# Fitting a nanobody to a strand-rich site on a Leptospira protein

A site built largely from β-strands poses a mixed chemical problem. Its nonpolar side chains favor burial, while its charges and exposed backbone groups need new partners whenever water is displaced. The target here was such a surface, on the soluble ligand binding domain-containing protein from Leptospira (possibly a single domain of it). All structures and binding effects below were computed, and none were measured.

Target sequence: MQKRIYSPEEIHVKITGPVKNPGIYTMESGATGKDLIERAGGLLPHVYVSLEENSLEQLLVDGQAIDLGKR

Starting nanobody: QVQLQESGGGLVQPGGSLRLSCAASGRVSSSDLMSWFRQAPGKEREFVAVALSENGRTFYADSVQGRFTVSRDDAKNTVYLQMNSLKPEDTAVYYCAIAEDELTESSIDYWGQGTQVTVSS

Here is the predicted structure of the unmutated complex.
Amino acid sequence: MQKRIYSPEEIHVKITGPVKNPGIYTMESGATGKDLIERAGGLLPHVYVSLEENSLEQLLVDGQAIDLGKR
Amino acid sequence: QVQLQESGGGLVQPGGSLRLSCAASGRVSSSDLMSWFRQAPGKEREFVAVALSENGRTFYADSVQGRFTVSRDDAKNTVYLQMNSLKPEDTAVYYCAIAEDELTESSIDYWGQGTQVTVSS
């Protein structure tokens, strides 16, 4: 199916909050918040994360900072 | 093998400015992440700023956004931190750090020895 003709490029995103490895990650264009959380080792066990519905499925943009709240 | 040496720390009044430098000896790739962390007394070391490349994207901790500027000069193997509008809360030992692809607490390949910054009336 037709998509944009632009090839994926790397993006850089920051994640903070209750994930195993908070930090700054290099991701492929097209990565989602879920992909970033997985890359960061997943959410910490026994920590409630207050996320808006569907936020994990949204595409990341270069330079984005994702703050999941307190650790 | 890389060795990092910070300089430029000191005592400054609130509202003042300082510029930190960190010279790397040894081979540093233009794609390595050059960054600053800090540790206040009794606290864990925390991320401050990173330059992904000489003319690339930067990231900052929320507490310093808009006041600090990180930059690097790859020809001199040096990363800088311009600190403006300093507050007492910025008092800490500042560390230079280098990592390859990711900047997490566990991914740092090299740490500097630290330089003290004290912001006090």

Residues are numbered sequentially along each chain, without an antibody numbering scheme.

In the starting model, the binder's Phe47, Val50, Phe59 and Leu103 surrounded target Ile24, and its Leu52 met target His12. Binder Arg57 formed a salt bridge with target Asp62, binder Glu102 with target Arg39, and the binder's own Asp62 with target Lys14. In each round, a script made substitutions in the parent sequence, meaning the best design up to that point.

## Round 1

With leucine 33 changed to tryptophan and glutamate 102 to aspartate, the predicted grip on the target tightened. Leu33, in CDR1, had made no lasting contact, whereas the larger indole reached target His12 and Ile24. In CDR3, Asp102 kept the contact with target Tyr25 and the salt bridge to Arg39, adding a hydrogen bond to the Thr26 backbone. Binder Arg57 gained a hydrogen bond to the backbone of target Asp62, while binder Asp101 lost its bond with Thr26.

Extra buried surface plausibly helped, although the two effects could not be separated. Both substitutions entered the parent sequence.

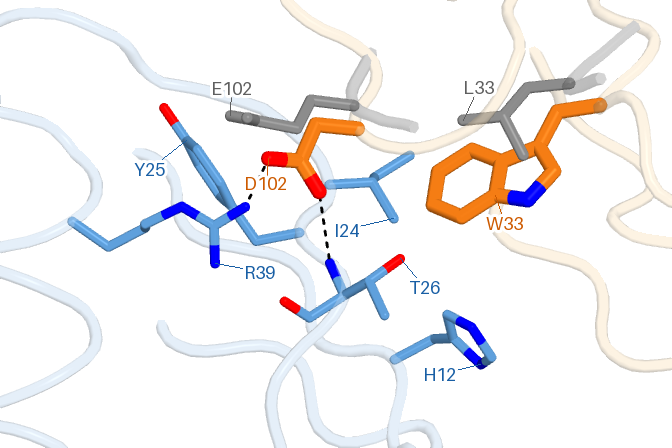
Leucine 33 to tryptophan and glutamate 102 to aspartate near target His12, Ile24, Tyr25, Thr26 and Arg39, with old side chains gray, new ones orange and target residues blue. Throughout, dashed lines are the polar contacts of just the one model drawn; the description keeps to bonds found in a majority of the models.

## Round 2

The mutant carrying arginine 57 to lysine and leucine 103 to glutamate was classed as strongly affinity-reducing in the prediction. It could not be placed reliably on the target. Lysine kept the charge of this CDR2 position but lacked the broad guanidinium group suited to target Asp62. Glutamate put a charge where CDR3 had touched nonpolar target Ile24. Either could have been costly, and neither was kept.

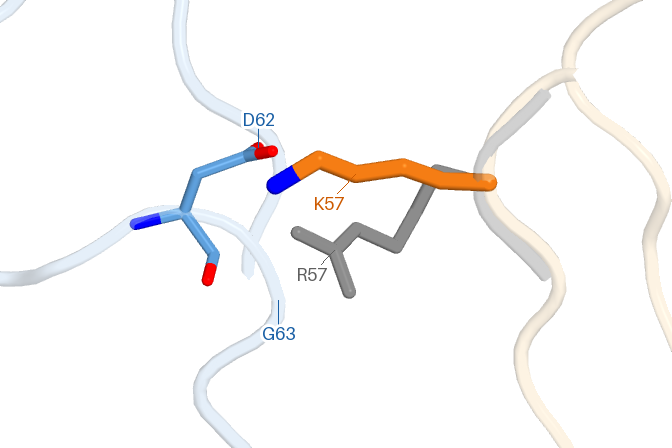
Arginine 57 to lysine, overlaid on the parent's pose beside target Asp62 and Gly63.

## Round 3

Swapped into the parent sequence, tryptophan 33 to asparagine and arginine 57 to lysine severely impaired predicted binding. No dependable complex emerged. Small, polar asparagine probably could not cover target His12 and Ile24 as the indole had. Lysine had now appeared in two rejected pairs, but its own effect remained unknown.

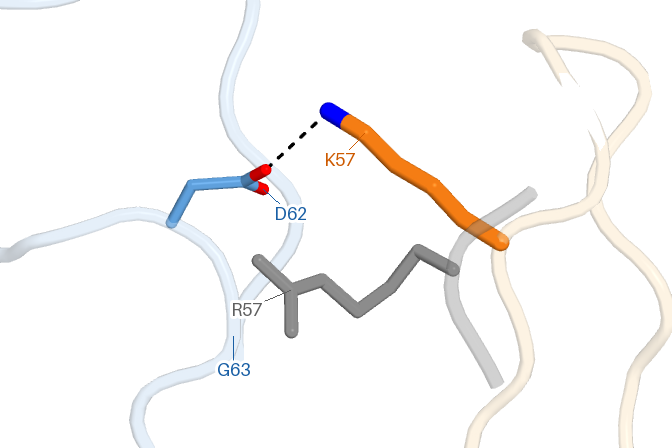
Arginine 57 to lysine, with target Asp62 and Gly63.

## Round 4

With aspartate 102 to glutamine and leucine 103 to glycine, modelled binding came out far weaker than for the parent sequence. The binding geometry was unresolved. Glutamine removed the charge facing target Arg39. Glycine removed the side chain against target Ile24 and may have loosened the backbone that hydrogen-bonded to it. The pair was discarded.

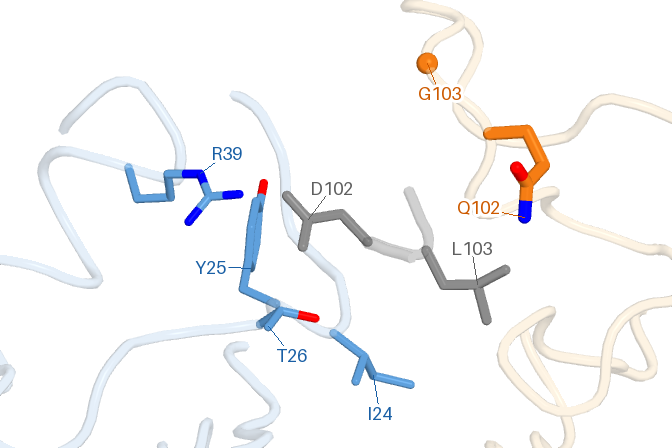
Aspartate 102 to glutamine and leucine 103 to glycine, overlaid on the parent's pose near target Ile24, Tyr25, Thr26 and Arg39.

## Round 5

For phenylalanine 59 to valine with aspartate 102 to tryptophan, predicted binding went down sharply. The model gave no trustworthy placement, and the parent stayed. Phe59, in CDR2, had spanned target His12, Val13, Lys14, Ile24 and Gly63, an area probably too broad for valine. Tryptophan offered bulk but no charge to pair with target Arg39.

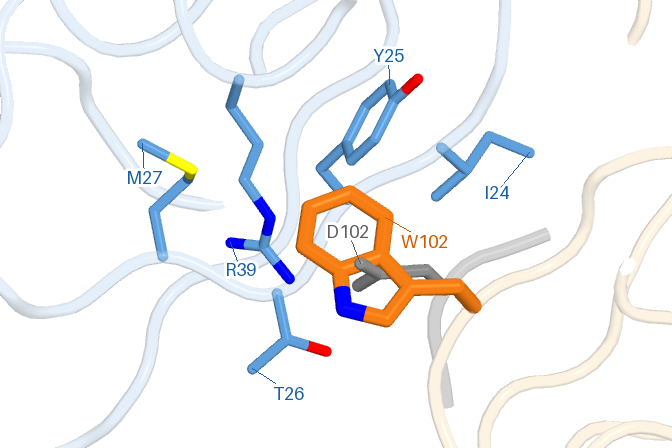
Aspartate 102 to tryptophan, overlaid on the parent's pose near target Tyr25, Thr26 and Arg39.

## Round 6

The variant with leucine 52 to phenylalanine and phenylalanine 59 to asparagine was expected to bind much less tightly than the parent sequence. Its position on the target was uncertain. Asparagine replaced the central ring with a small amide, while a ring at CDR2 position 52 may have crowded target His12, which leucine had touched. Neither substitution was retained.

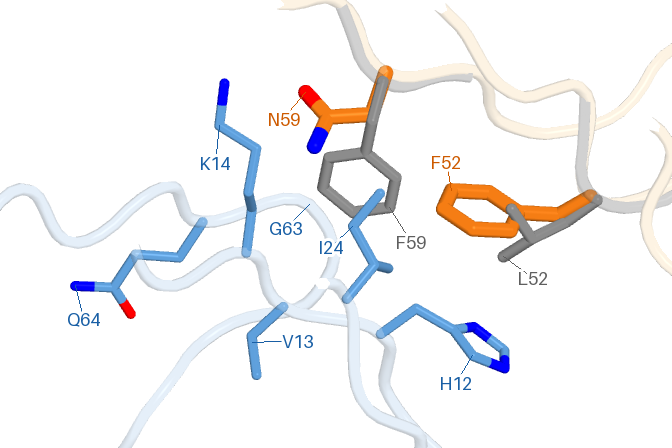
Leucine 52 to phenylalanine and phenylalanine 59 to asparagine, overlaid on the parent's pose near target His12, Lys14, Ile24 and Gly63.

## Round 7

After aspartate 101 to tyrosine and leucine 103 to glutamine, the computed grip loosened greatly. No convincing arrangement was found, and the pair was dropped. Asp101, in CDR3, had only grazed target Thr26, whereas Leu103 had lain against Ile24. A polar amide beside that nonpolar residue was the more obvious liability, though tyrosine's bulk may also have mattered.

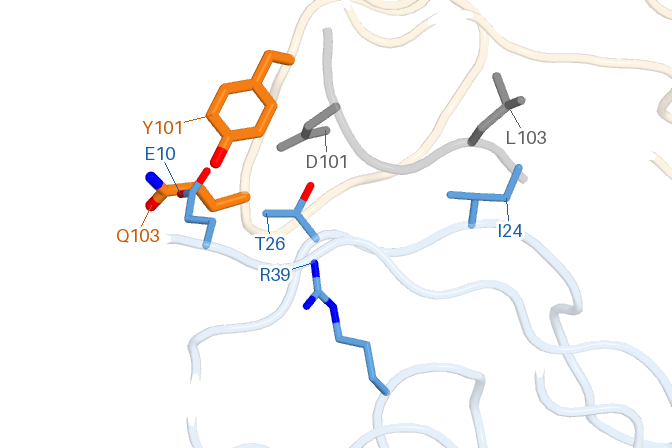
Aspartate 101 to tyrosine and leucine 103 to glutamine, overlaid on the parent's pose near target Glu10, Ile24, Thr26 and Arg39.

## Round 8

The single substitution serine 106 to proline was classed as affinity-reducing in the prediction. Ser106, in CDR3, had no persistent target contact, and proline only brushed target Asn21, so contacts did not explain the decline. Proline restricts backbone angles and lacks an amide hydrogen, which may have disturbed the loop. Serine stayed.

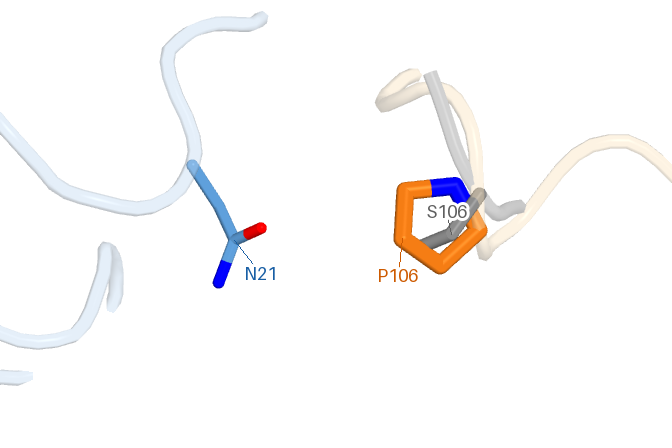
Serine 106 to proline, with target Asn21.

## Round 9

Introduced into the parent sequence, arginine 57 to phenylalanine and aspartate 101 to glycine greatly impaired modelled binding. The complex could not be modelled with confidence. Phenylalanine could supply neither the salt bridge nor the hydrogen bond to target Asp62, and glycine may have made CDR3 more mobile. Both were set aside.

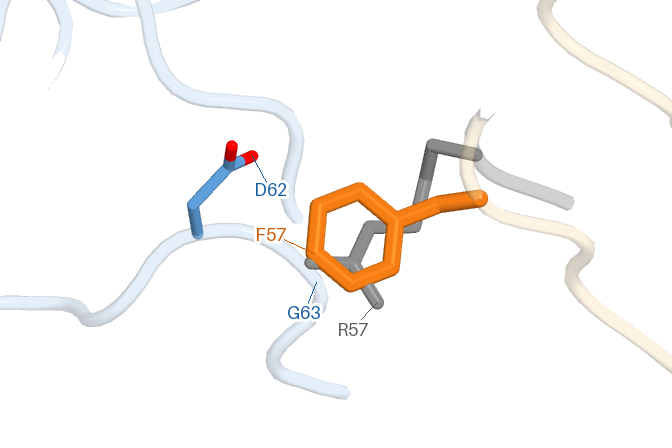
Arginine 57 to phenylalanine, with target Asp62 and Gly63.

## Round 10

With arginine 57 to tyrosine and aspartate 102 to glutamine, predicted binding came out weaker than for the parent sequence. Tyr57 still touched target Asp62 and Gly63, hydrogen-bonding to the Asp62 side chain and backbone. Gln102 stayed against target Tyr25 and hydrogen-bonded to Arg39, but no longer to Thr26. Binder Trp33 gained contact with Tyr25, and binder Asp101 gained backbone hydrogen bonds with Thr26.

However, both substituted positions lost their salt bridges, and the bridge from binder Asp62 to target Lys14 also disappeared. Neutral hydrogen bonds apparently compensated only in part, and the parent stayed.

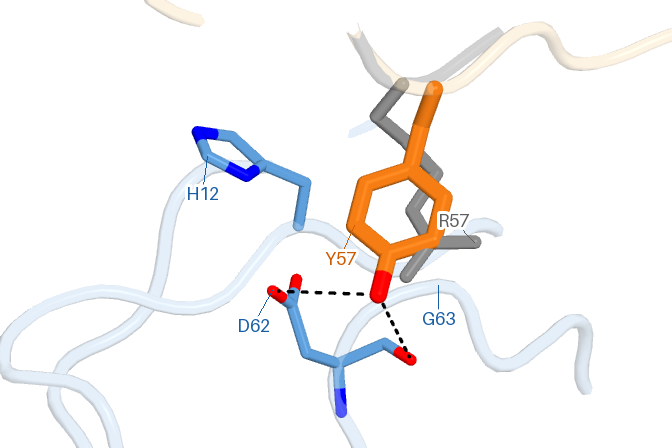
Arginine 57 to tyrosine, with target His12, Asp62 and Gly63.

## Round 11

For isoleucine 108 to valine, predicted binding went up. Neither side chain at this CDR3 position made lasting contact with the target, and binder Arg57 even lost its hydrogen bond to the backbone of target Asp62. The contacts therefore did not explain the gain, although the smaller residue may have let the loop settle differently. Val108 joined the parent sequence.

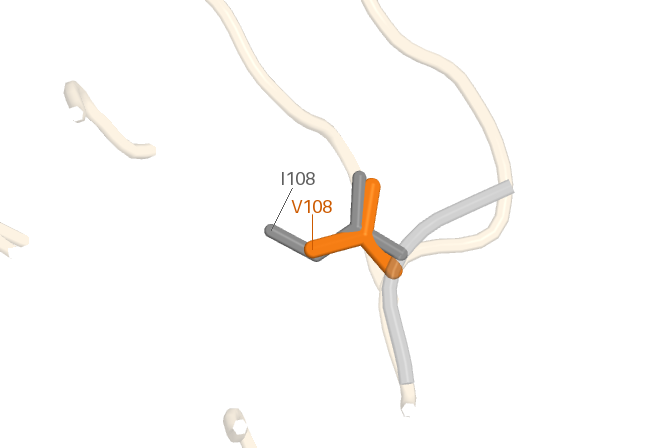
Isoleucine 108 to valine, with no target residue near enough to draw.

## Round 12

The variant with arginine 57 to phenylalanine and aspartate 102 to leucine was expected to bind far less tightly than the parent sequence. It had no well-defined placement and was rejected. Nonpolar groups replaced the partners of both target Asp62 and target Arg39, and covering such charges without pairing them is generally costly.

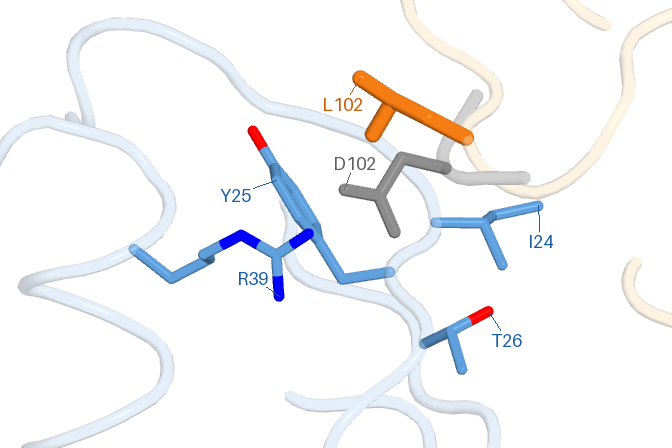
Aspartate 102 to leucine, with target Ile24, Tyr25, Thr26 and Arg39.

## Round 13

With phenylalanine 59 to tyrosine, the predicted grip loosened greatly. Tyrosine kept contact with target His12, Lys14, Ile24 and Gly63 and added a hydrogen bond to the His12 backbone, but lost contact with Val13. Because the substitution stood alone, the cost could be assigned to one added hydroxyl. It probably shifted the ring or was expensive to strip of water. Phe59 was retained.

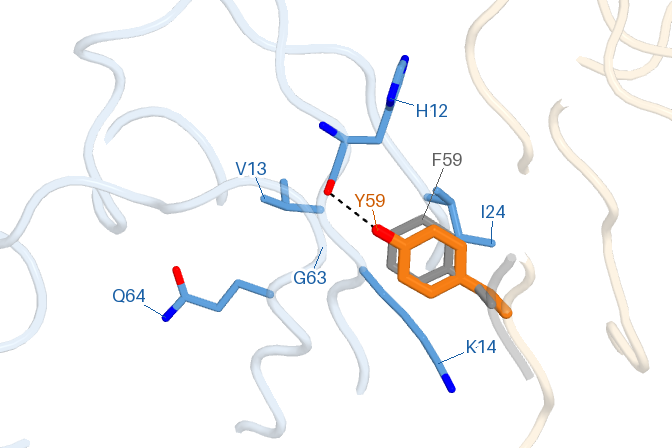
Phenylalanine 59 to tyrosine among target His12, Val13, Lys14, Ile24 and Gly63.

## Round 14

The mutant combining aspartate 102 to methionine and leucine 103 to tyrosine was classed as strongly affinity-reducing in the prediction. No reliable geometry resulted. Methionine could not pair with target Arg39, and tyrosine may have been too bulky for leucine's place beside target Ile24. Neither went forward.

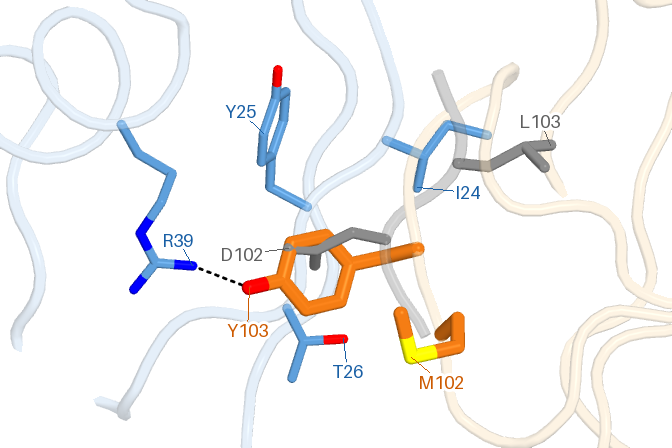
Aspartate 102 to methionine and leucine 103 to tyrosine near target Ile24, Tyr25, Thr26 and Arg39.

## Round 15

Swapped into the parent sequence, tryptophan 33 to threonine and arginine 57 to methionine severely impaired computed binding. Thr33 no longer reached target His12 or Ile24. Met57 still lay against target Asp62 and Gly63 but formed no salt bridge. The lost ring surface and the lost charge could both have contributed, and the parent stayed.

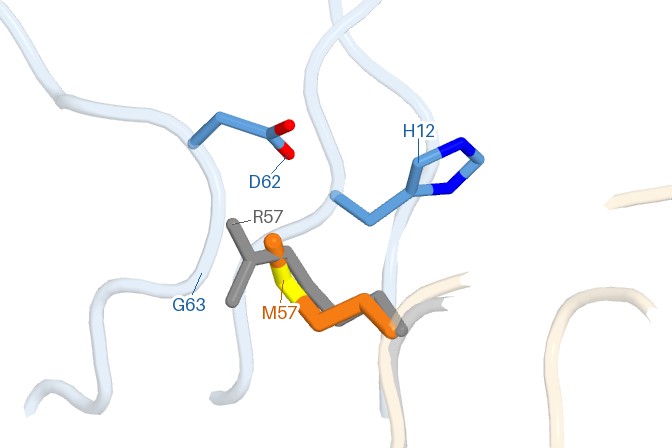
Arginine 57 to methionine, with target His12, Asp62 and Gly63.

## Round 16

With aspartate 101 to lysine and aspartate 102 to glutamate, predicted binding came out stronger than for the parent sequence. Where Asp101 had only grazed target Thr26, Lys101 hydrogen-bonded to it through the backbone. Glu102, the starting residue restored, gave up its own bond to Thr26 but kept the Tyr25 contact and Arg39 salt bridge.

The pair may have aligned CDR3 better with the target strand. Such bonds did not require lysine, since Asp101 had made them in round 10. Both substitutions were carried forward.

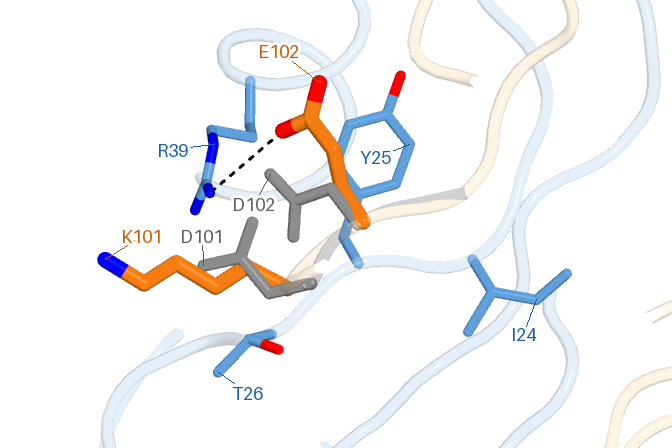
Aspartate 101 to lysine and aspartate 102 to glutamate near target Ile24, Tyr25, Thr26 and Arg39.

## Round 17

For arginine 57 to glycine with phenylalanine 59 to tyrosine, predicted binding fell steeply. Glycine lost arginine's contacts with target Asp62 and Gly63. Tyr59 hydrogen-bonded to the backbones of target His12 and Gly63, yet again lost Val13. Tyrosine had been very costly by itself, so glycine's share was unclear. The pair was rejected.

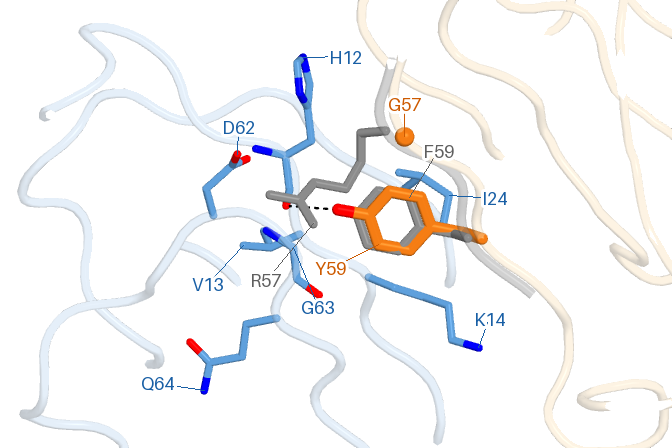
Arginine 57 to glycine and phenylalanine 59 to tyrosine near target His12, Val13, Asp62 and Gly63.

## Round 18

The variant with phenylalanine 59 to tyrosine and leucine 103 to methionine was expected to bind much less tightly than the parent sequence. Tyr59 hydrogen-bonded to the target His12 backbone but lost its close fit against His12 and Val13. Met103 kept the backbone bond to target Ile24 without leucine's nonpolar contact. A new salt bridge from binder Lys101 to target Glu10 apparently could not offset these losses, and the parent stayed.

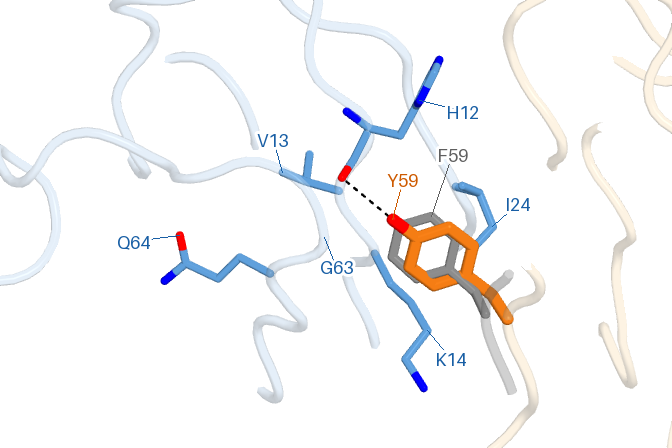
Phenylalanine 59 to tyrosine, with target His12, Val13, Lys14, Ile24 and Gly63.

## Round 19

After leucine 52 to phenylalanine and phenylalanine 59 to valine, the modelled grip loosened greatly. The variant could not be positioned with confidence and was discarded. As in round 6, a ring added near target His12 apparently could not replace the one removed from position 59.

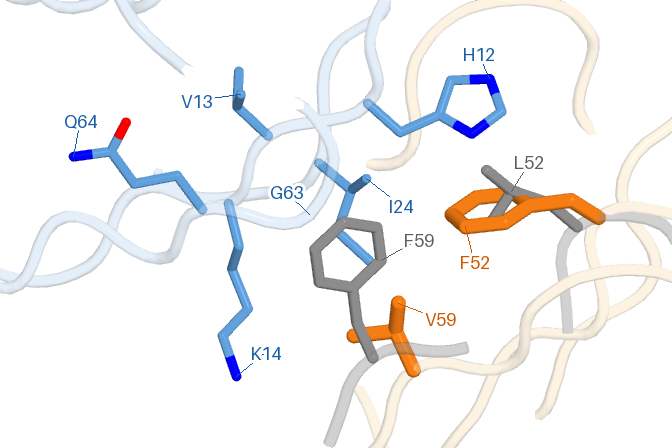
Leucine 52 to phenylalanine and phenylalanine 59 to valine near target His12, Val13, Lys14, Ile24 and Gly63.

## The resulting design

The best design came from round 16 and differed from the start by Trp33, Lys101 and Val108. It was predicted to bind far better than the starting nanobody, with a confidently modelled interface.

Final sequence: QVQLQESGGGLVQPGGSLRLSCAASGRVSSSDWMSWFRQAPGKEREFVAVALSENGRTFYADSVQGRFTVSRDDAKNTVYLQMNSLKPEDTAVYYCAIAEKELTESSVDYWGQGTQVTVSS

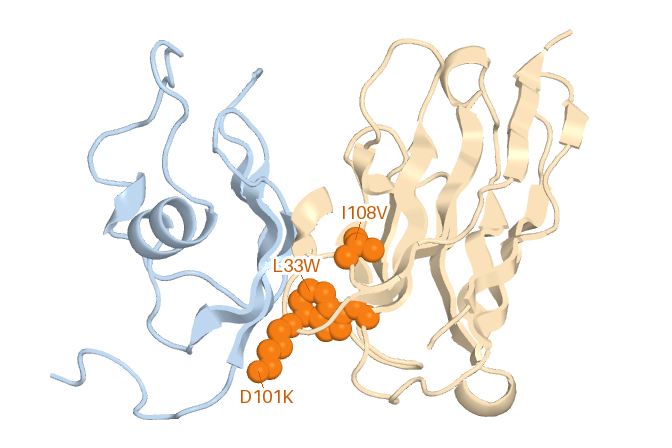
The whole final complex, with the target pale blue, the binder pale orange and side chains that differ from the start as orange spheres.

## What this target asked of a binder

The predictions favored nonpolar cover over target His12 and Ile24, supplied by binder Trp33, Phe47, Val50, Leu52, Phe59 and Leu103. The clearest requirement was phenylalanine at 59, where even tyrosine was heavily penalized. Large Trp33 and branched Leu103 also appeared preferred, although their replacements were tested only in pairs.

Around that patch, the predictions favored matched charges: arginine at binder position 57 for target Asp62, and either acidic residue at 102 for target Arg39. Binder Asp62, never varied, paired with target Lys14 despite lying near the like-charged target Asp67. Backbone hydrogen bonds joined binder Tyr60, Lys101 and Leu103 to target Lys14, Thr26 and Ile24, respectively. Valine was preferred to isoleucine at 108, without direct contact.

The predictions argued against shrinking the rings at 33 and 59, neutralizing 57 or 102, replacing Leu103 and placing proline at 106. Above all, they disfavored gaining a hydrogen bond at the expense of a salt bridge or a close nonpolar fit.